# Tuning a Nanobody Against a DUF465 Protein

The target is a DUF465 domain-containing protein from *Undibacterium*, possibly just one domain of it.

Target sequence: MDRIASMLPDLIQDLENFQRVLSELAIEEFELRKIESALEARSAHPANFPDLAKKRAQVSALKEAAAHLHSRLSGRIEQRQRDLFDQMPTFH

Starting nanobody: QVQLVESGGSLVQPGGSLRLSCAASGRTSSLFSMGWFRQAPGKEREFVAAINLITDSTNYADSAKGRFTLSRDNTKNTVYLQMNSLKPDDTAVYYCAANSRMAGLDDPADVNYWGQGTQVTVSS

Folding the sequences together gives this model.
Amino acid sequence: MDRIASMLPDLIQDLENFQRVLSELAIEEFELRKIESALEARSAHPANFPDLAKKRAQVSALKEAAAHLHSRLSGRIEQRQRDLFDQMPTFH
Amino acid sequence: QVQLVESGGSLVQPGGSLRLSCAASGRTSSLFSMGWFRQAPGKEREFVAAINLITDSTNYADSAKGRFTLSRDNTKNTVYLQMNSLKPDDTAVYYCAANSRMAGLDDPADVNYWGQGTQVTVSS
């Protein structure tokens, strides 16, 4: 029980960070896709978007952070499930 | 609503070492990154080093690689810049910087929060 209780603040923090990262990624990735679609269709020129490289880097960093948090959350959830199972009464 | 307070700036001889600290307070759980910039007299503020507070990945300007090390404490509210092999060209006001978005911390125009600055002087 103490181990499970001590993990809750970290899990909550990771969930909050994950939600913030996913929200930001949704906005920035949508904007980037619009720019890239316009460039592919040749309806715009790269000079029209002087911050394109920075936006690509931002989206890449958000994806990396999201993947990192997803992995940590999966591990924390699996550990919590094992800890609860280990505390269940044993019958025989 | 984050405040950053730098400390540790000093006068040192060439070849010396110095450790800068930046303490963050307020809504620090909202931060994605922290780092350092510096500004020499008559020059633009330039990137030195940054750490991603989610992944712990660090990034250094070319002028800092191999000589400076960015780290943070166990509370993750304080970052440190260990500066070794200091040169006169490292003389500047060093500013702590932080972002609550994943915008690159390597561009001063994208920085959300600045500290007051701490003076580092390297002279013989």

The site lies on target helices. The nanobody's CDR1 loop meets target Arg20 and Val21, while CDR2 rests against target Ala65, His68, Leu69 and Arg72. CDR3 reaches the target's acidic Glu24 and Glu28, nonpolar Ala61 and Leu62, and basic Lys54. Numbering is sequential along each chain.

All structures and binding outcomes here are computed, and none are measured. Each candidate is built on and compared with the baseline, the best design so far.

## Ser29Gly and Ala103Leu

In CDR1, Ser29 hydrogen-bonds through its backbone to target Arg20. In CDR3, Ala103 only grazes target Glu24 and Gln58.

When you put both mutations into the binder, predicted affinity rises, and this becomes the baseline. Gly29 keeps the backbone bond, and Leu103 packs against target Gln58. The longer side chain may bury more surface, though either mutation could be responsible.

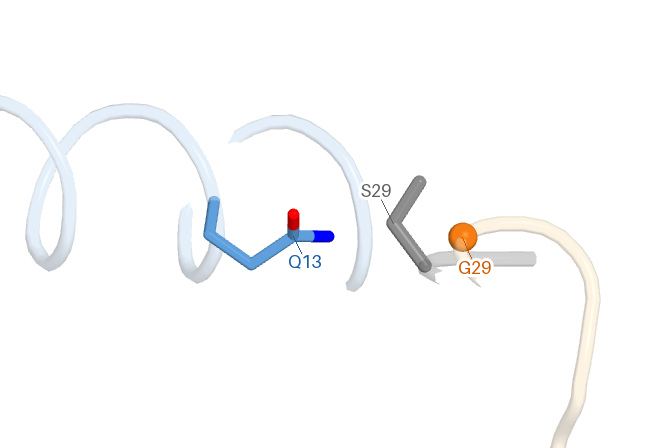
Ser29Gly near target Gln13, with the old side chain in gray, the new in orange and target residues in blue. Each close-up shows one of several predicted models, with close polar atoms joined by dashes; the discussion ignores those that don't recur across predictions.

## Thr55Ile

In the baseline, Thr55 of CDR2 rests against target His68.

When Thr55Ile is introduced, modelled binding is weakened, so threonine stays. Isoleucine touches target Glu64, Ala65 and His68, yet wider contact does not help. A small polar group may suit these partly polar surroundings better.

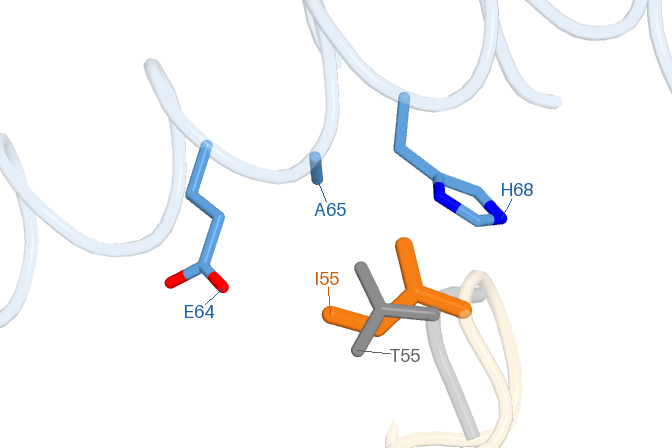
Thr55Ile with target Glu64, Ala65 and His68.

## Leu103Tyr and Asp110Gly

In CDR3, Leu103 lies against target Gln58, and Asp110 forms a salt bridge with target Lys54.

With both mutations applied, predicted binding is maintained, and the baseline stands. Tyr103 still meets Gln58, while Gly110 makes no lasting contact. Binder Asp107 also loses its bridge to Lys54, but binder Asp106 gains one, which may compensate.

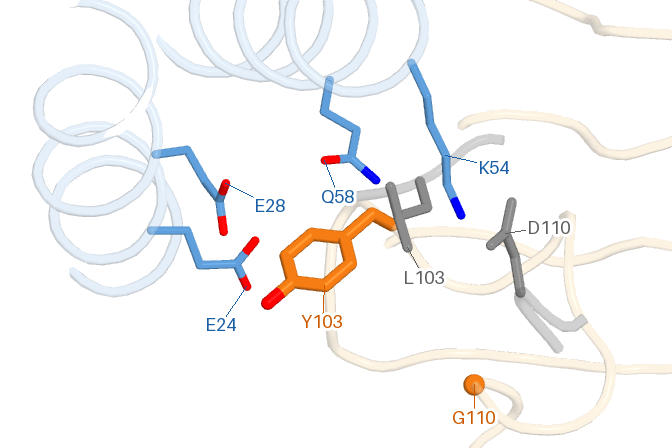
Leu103Tyr and Asp110Gly with target Glu24, Glu28, Lys54 and Gln58.

## Ser100Arg and Met102Leu

In CDR3, Ser100 just brushes target Arg20. Met102 contacts target Ala61 and Leu62, and its backbone bonds to target Glu24.

This variant gains predicted affinity and becomes the baseline. Arg100 packs against Arg20 and bonds to it through the backbone, despite their like charges. Leu102 retains Glu24 and Leu62, while binder Arg101 and Leu103 add contacts with Glu24. Some contacts of binder Ile54 and Asp107 disappear. CDR3 may be seated better overall, but the credit cannot be divided.

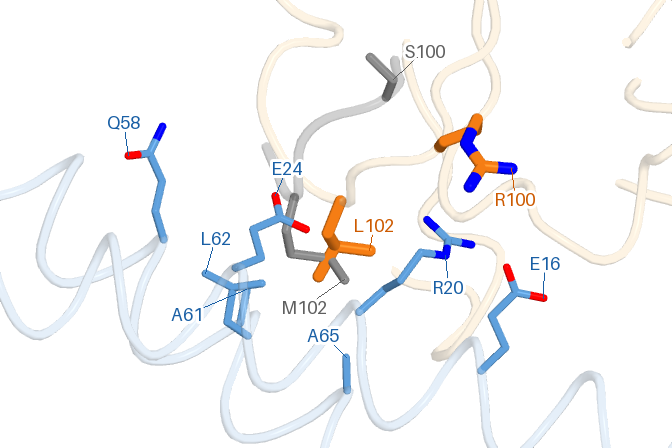
Ser100Arg and Met102Leu with target Arg20, Glu24, Ala61 and Leu62.

## Ser30Ala and Arg101Lys

The backbone of Ser30 in CDR1 bonds to target Arg20. Arg101 in CDR3 packs against target Glu24 and forms a salt bridge with it.

Next to the baseline, this candidate is predicted to bind about equally well, and it is not kept. Ala30 preserves the bond, and Lys101 keeps the packing without the bridge, suggesting that the bridge is dispensable.

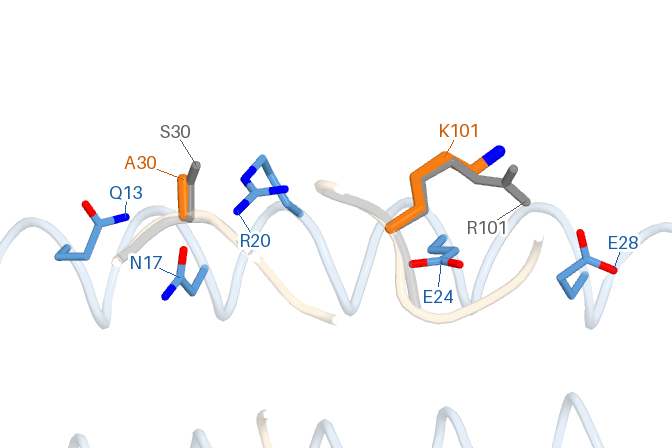
Ser30Ala and Arg101Lys with target Arg20, Glu24 and Glu28.

## Ser57Pro and Arg100Lys

Ser57 in CDR2 has no stable target contact, whereas Arg100 lies along target Arg20.

When you make both mutations, predicted affinity falls, and both are dropped. Lys100 keeps the backbone bond to Arg20 but loses the packing. Pro57 stays clear of the target, yet binder Thr55 loses target Ala65. Either lost packing or a proline-induced change in CDR2 could be the cause.

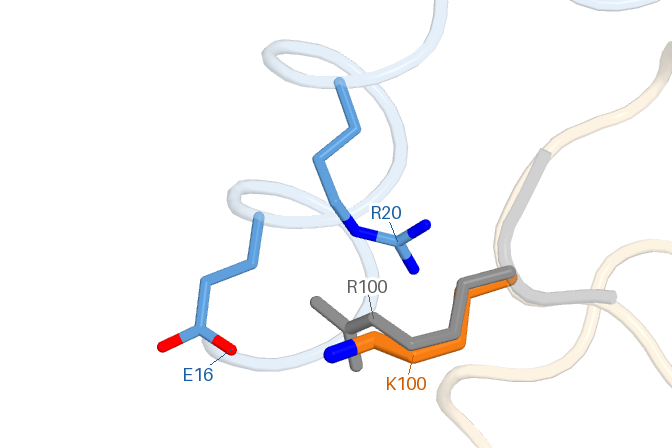
Arg100Lys with target Glu16 and Arg20.

## Ile54Phe and Arg100Thr

Ile54 in CDR2 sits against target Ala65 and Leu69, and Arg100 engages target Arg20.

When this pair is introduced, modelled binding is greatly weakened, and the baseline stays. No reliable binding arrangement emerges, so contacts cannot explain the loss. One possibility is that phenylalanine is too bulky here.

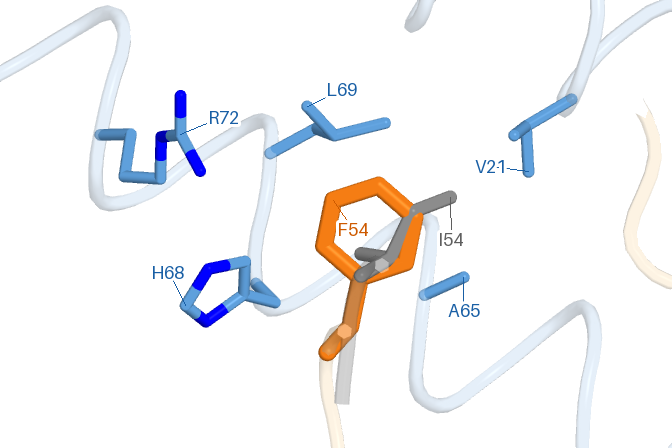
Ile54Phe with target Ala65, His68, Leu69 and Arg72.

## Phe32Leu

Phe32 in CDR1 covers target Asn17, Arg20 and Val21.

With Phe32Leu applied, predicted binding is enhanced, giving a new baseline. Leucine retains only Asn17, but binder Gly29 gains a backbone bond to target Gln13, and binder Leu102 reaches target Ala65. This lone mutation earns the credit, perhaps because a smaller side chain lets the loops settle closer.

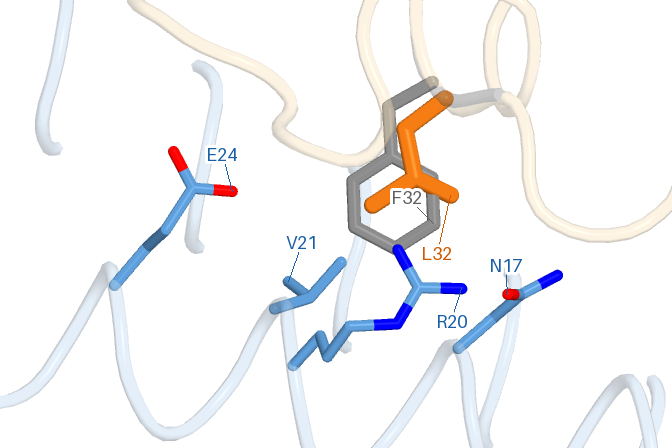
Phe32Leu with target Asn17, Arg20 and Val21.

## Ile54Val and Asp106Ser

Ile54 contacts target Ala65 and Leu69, while Asp106 in CDR3 forms a salt bridge with target Lys54.

The variant keeps roughly the same predicted affinity and is not adopted. Val54 holds both contacts and adds target His68, while Ser106 loses the bridge and only skims target Gln58. A smaller branched side chain seems acceptable at 54, and the bridge may contribute little.

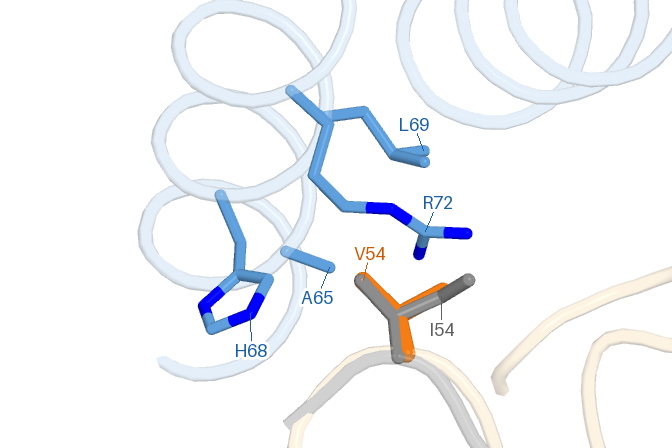
Ile54Val with target Ala65, His68 and Leu69.

## Ser30Thr and Leu103Asn

Ser30 bonds through its backbone to target Arg20. Leu103 now nestles against target Glu28, Gln58 and Leu62, with a backbone bond to target Glu24.

Next to the baseline, this candidate is predicted to bind worse and is set aside. Both backbone bonds survive. Asn103 adds a hydrogen bond to the backbone of Gln58 but loses Glu28 and Leu62. The new bond probably fails to repay the lost packing, though Thr30 may also cost something.

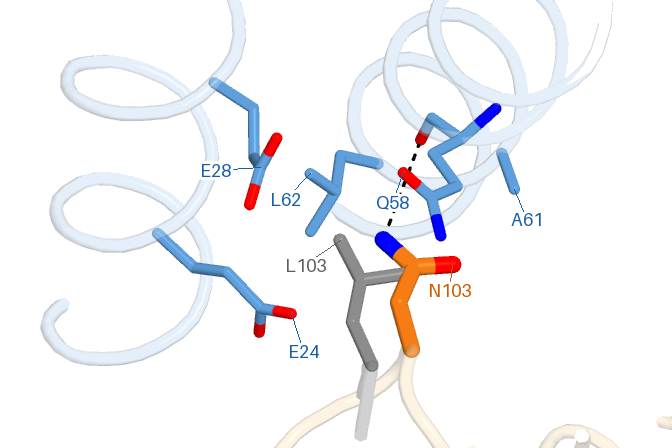
Leu103Asn with target Glu24, Glu28, Gln58 and Leu62.

## Leu32Ile and Thr55His

Leu32 touches target Asn17, and Thr55 now meets target Glu64, Ala65 and His68.

When you put these mutations into the binder, computed affinity falls, so neither is kept. Both new residues keep the same partners, and contacts elsewhere show gains as well as a loss. The contacts offer no clear explanation.

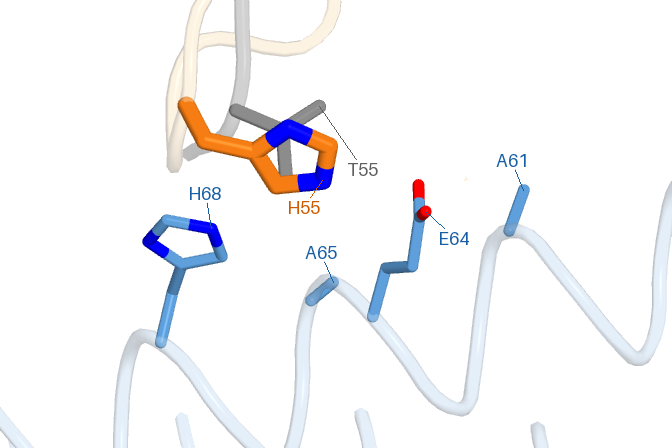
Thr55His with target Glu64, Ala65 and His68.

## Ile54Tyr and Leu103Phe

Ile54 rests on target Ala65 and Leu69, and Leu103 on target Glu28, Gln58 and Leu62.

When both aromatics are introduced, predicted binding is greatly weakened, and the baseline stands. Tyr54 hydrogen-bonds to target Asn17 and contacts target His68, Leu69 and Arg72, but leaves Ala65. Phe103 trades Glu28 for target Ala61. Since an earlier candidate tolerates a ring at 103, bulk at 54 is the likelier problem.

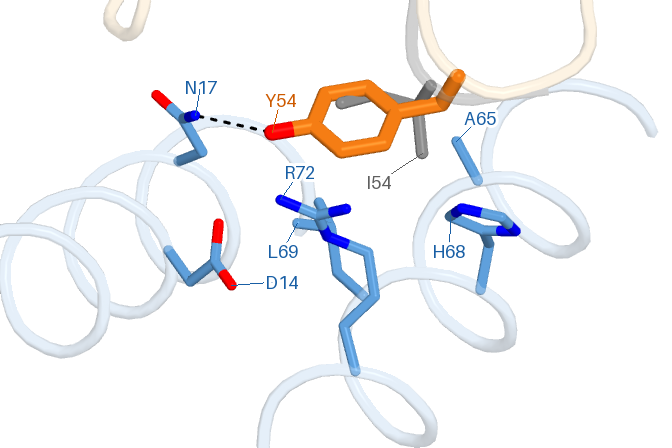
Ile54Tyr with target Asn17, His68, Leu69 and Arg72.

## Asn52Leu and Arg100Asp

Asn52 in CDR2 lightly touches target Ala61 and Ala65. Arg100 holds its positive charge close to target Arg20.

With both mutations applied, modelled binding is maintained, and the baseline is unchanged. Leu52 remains peripheral, and Asp100 keeps only the backbone bond to Arg20. Relief of repulsion may offset the lost packing, or this side chain may simply matter little.

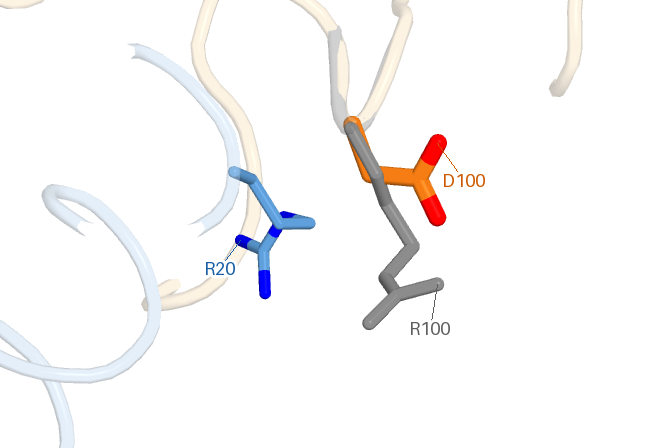
Arg100Asp with target Arg20.

## Thr55Ala and Leu103Tyr

Thr55 spans target Glu64, Ala65 and His68. Leu103 contacts target Glu28, Gln58 and Leu62 and bonds to target Glu24.

This variant suffers a large loss of predicted affinity and is discarded. Ala55 retains only Glu64. Tyr103 lies against Glu24, Glu28 and Gln58 but loses Leu62 and the backbone bond. Tyrosine's earlier tolerance points toward Ala55, although the baseline has since changed and both may contribute.

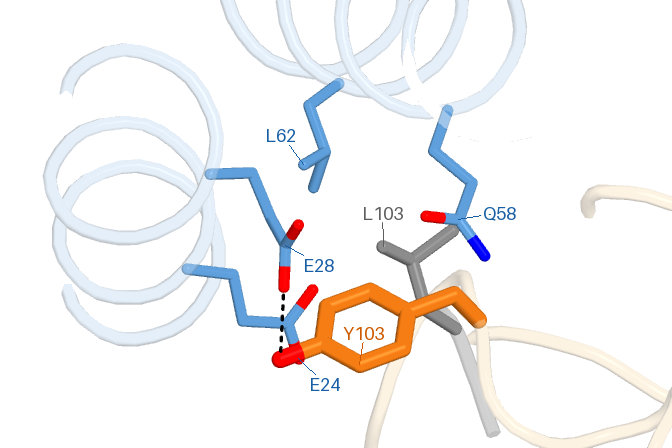
Leu103Tyr with target Glu24, Glu28, Gln58 and Leu62.

## Leu32Ser and Leu103Ala

Leu32 leans on target Asn17, while Leu103 sits among target Glu24, Glu28, Gln58 and Leu62.

Next to the baseline, this candidate is predicted to bind far worse and is dropped. Ser32 has no lasting contact, Ala103 keeps only Gln58, and the nanobody shifts position. Salt bridges form to target Glu28 and Lys54, but apparently cannot replace the leucines' packing.

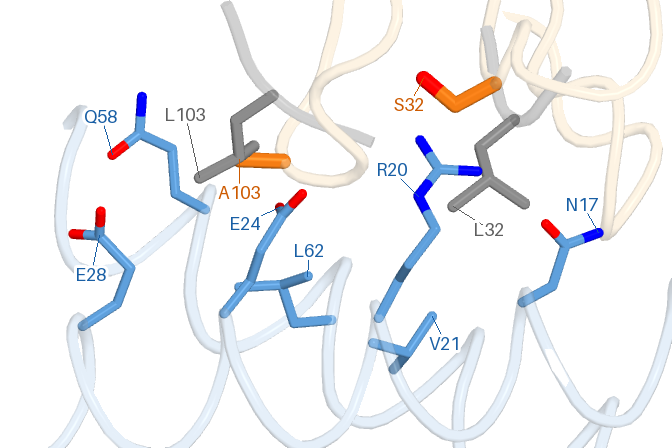
Leu32Ser and Leu103Ala with target Asn17, Glu28, Gln58 and Leu62.

## Ser30Gly

Ser30 in CDR1 makes its backbone hydrogen bond to target Arg20.

When you put Ser30Gly into the binder, predicted affinity holds, and the baseline keeps serine. Glycine makes the same bond, which suggests the side chain adds little.

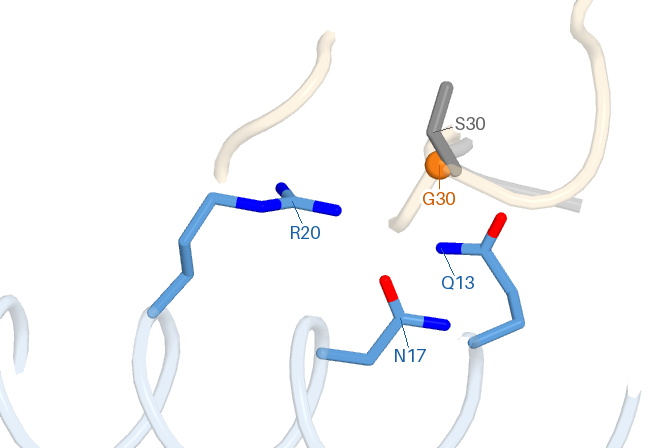
Ser30Gly with target Gln13, Asn17 and Arg20.

## The resulting design

The best design carries Ser29Gly, Phe32Leu, Ser100Arg, Met102Leu and Ala103Leu. It is predicted to bind far better than the start, with moderate confidence in the modelled interface.

Final nanobody: QVQLVESGGSLVQPGGSLRLSCAASGRTGSLLSMGWFRQAPGKEREFVAAINLITDSTNYADSAKGRFTLSRDNTKNTVYLQMNSLKPDDTAVYYCAANRRLLGLDDPADVNYWGQGTQVTVSS

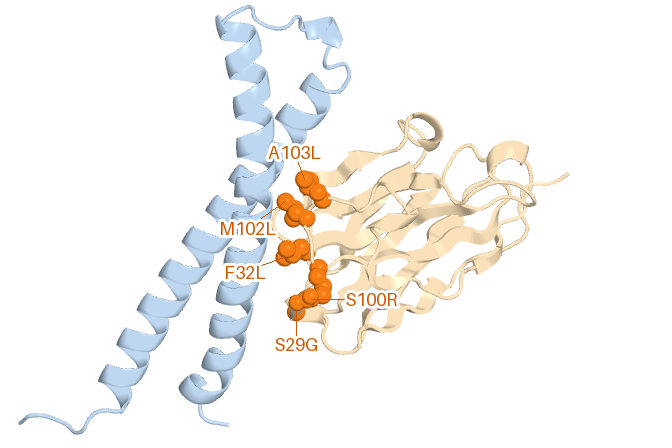
The final complex, with the target in pale blue, the binder in pale orange and side chains that differ from the start as orange spheres.

## What this target wants from a binder

The predictions favor medium-sized aliphatic side chains supported by backbone hydrogen bonds. In CDR3, Leu102 and Leu103 pack around target Leu62 while their backbones hold target Glu24. In CDR1, leucine is preferred to phenylalanine at 32, the only gain traced to a single mutation. In CDR2, the models favor isoleucine or valine at 54, against target Ala65 and Leu69, and threonine at 55.

Binder positions 29, 30 and 100 supply backbone bonds along target Gln13, Asn17 and Arg20. Glycine serves at 29, small residues at 30, and arginine or aspartate at 100. Individual salt bridges to target Glu24 and Lys54 appear less important.

The predictions argue against aromatic rings at 54, replacing Thr55, and small or small polar residues at 32 and 103. Most of these warnings come from paired mutations, so the blame on any one position remains an inference.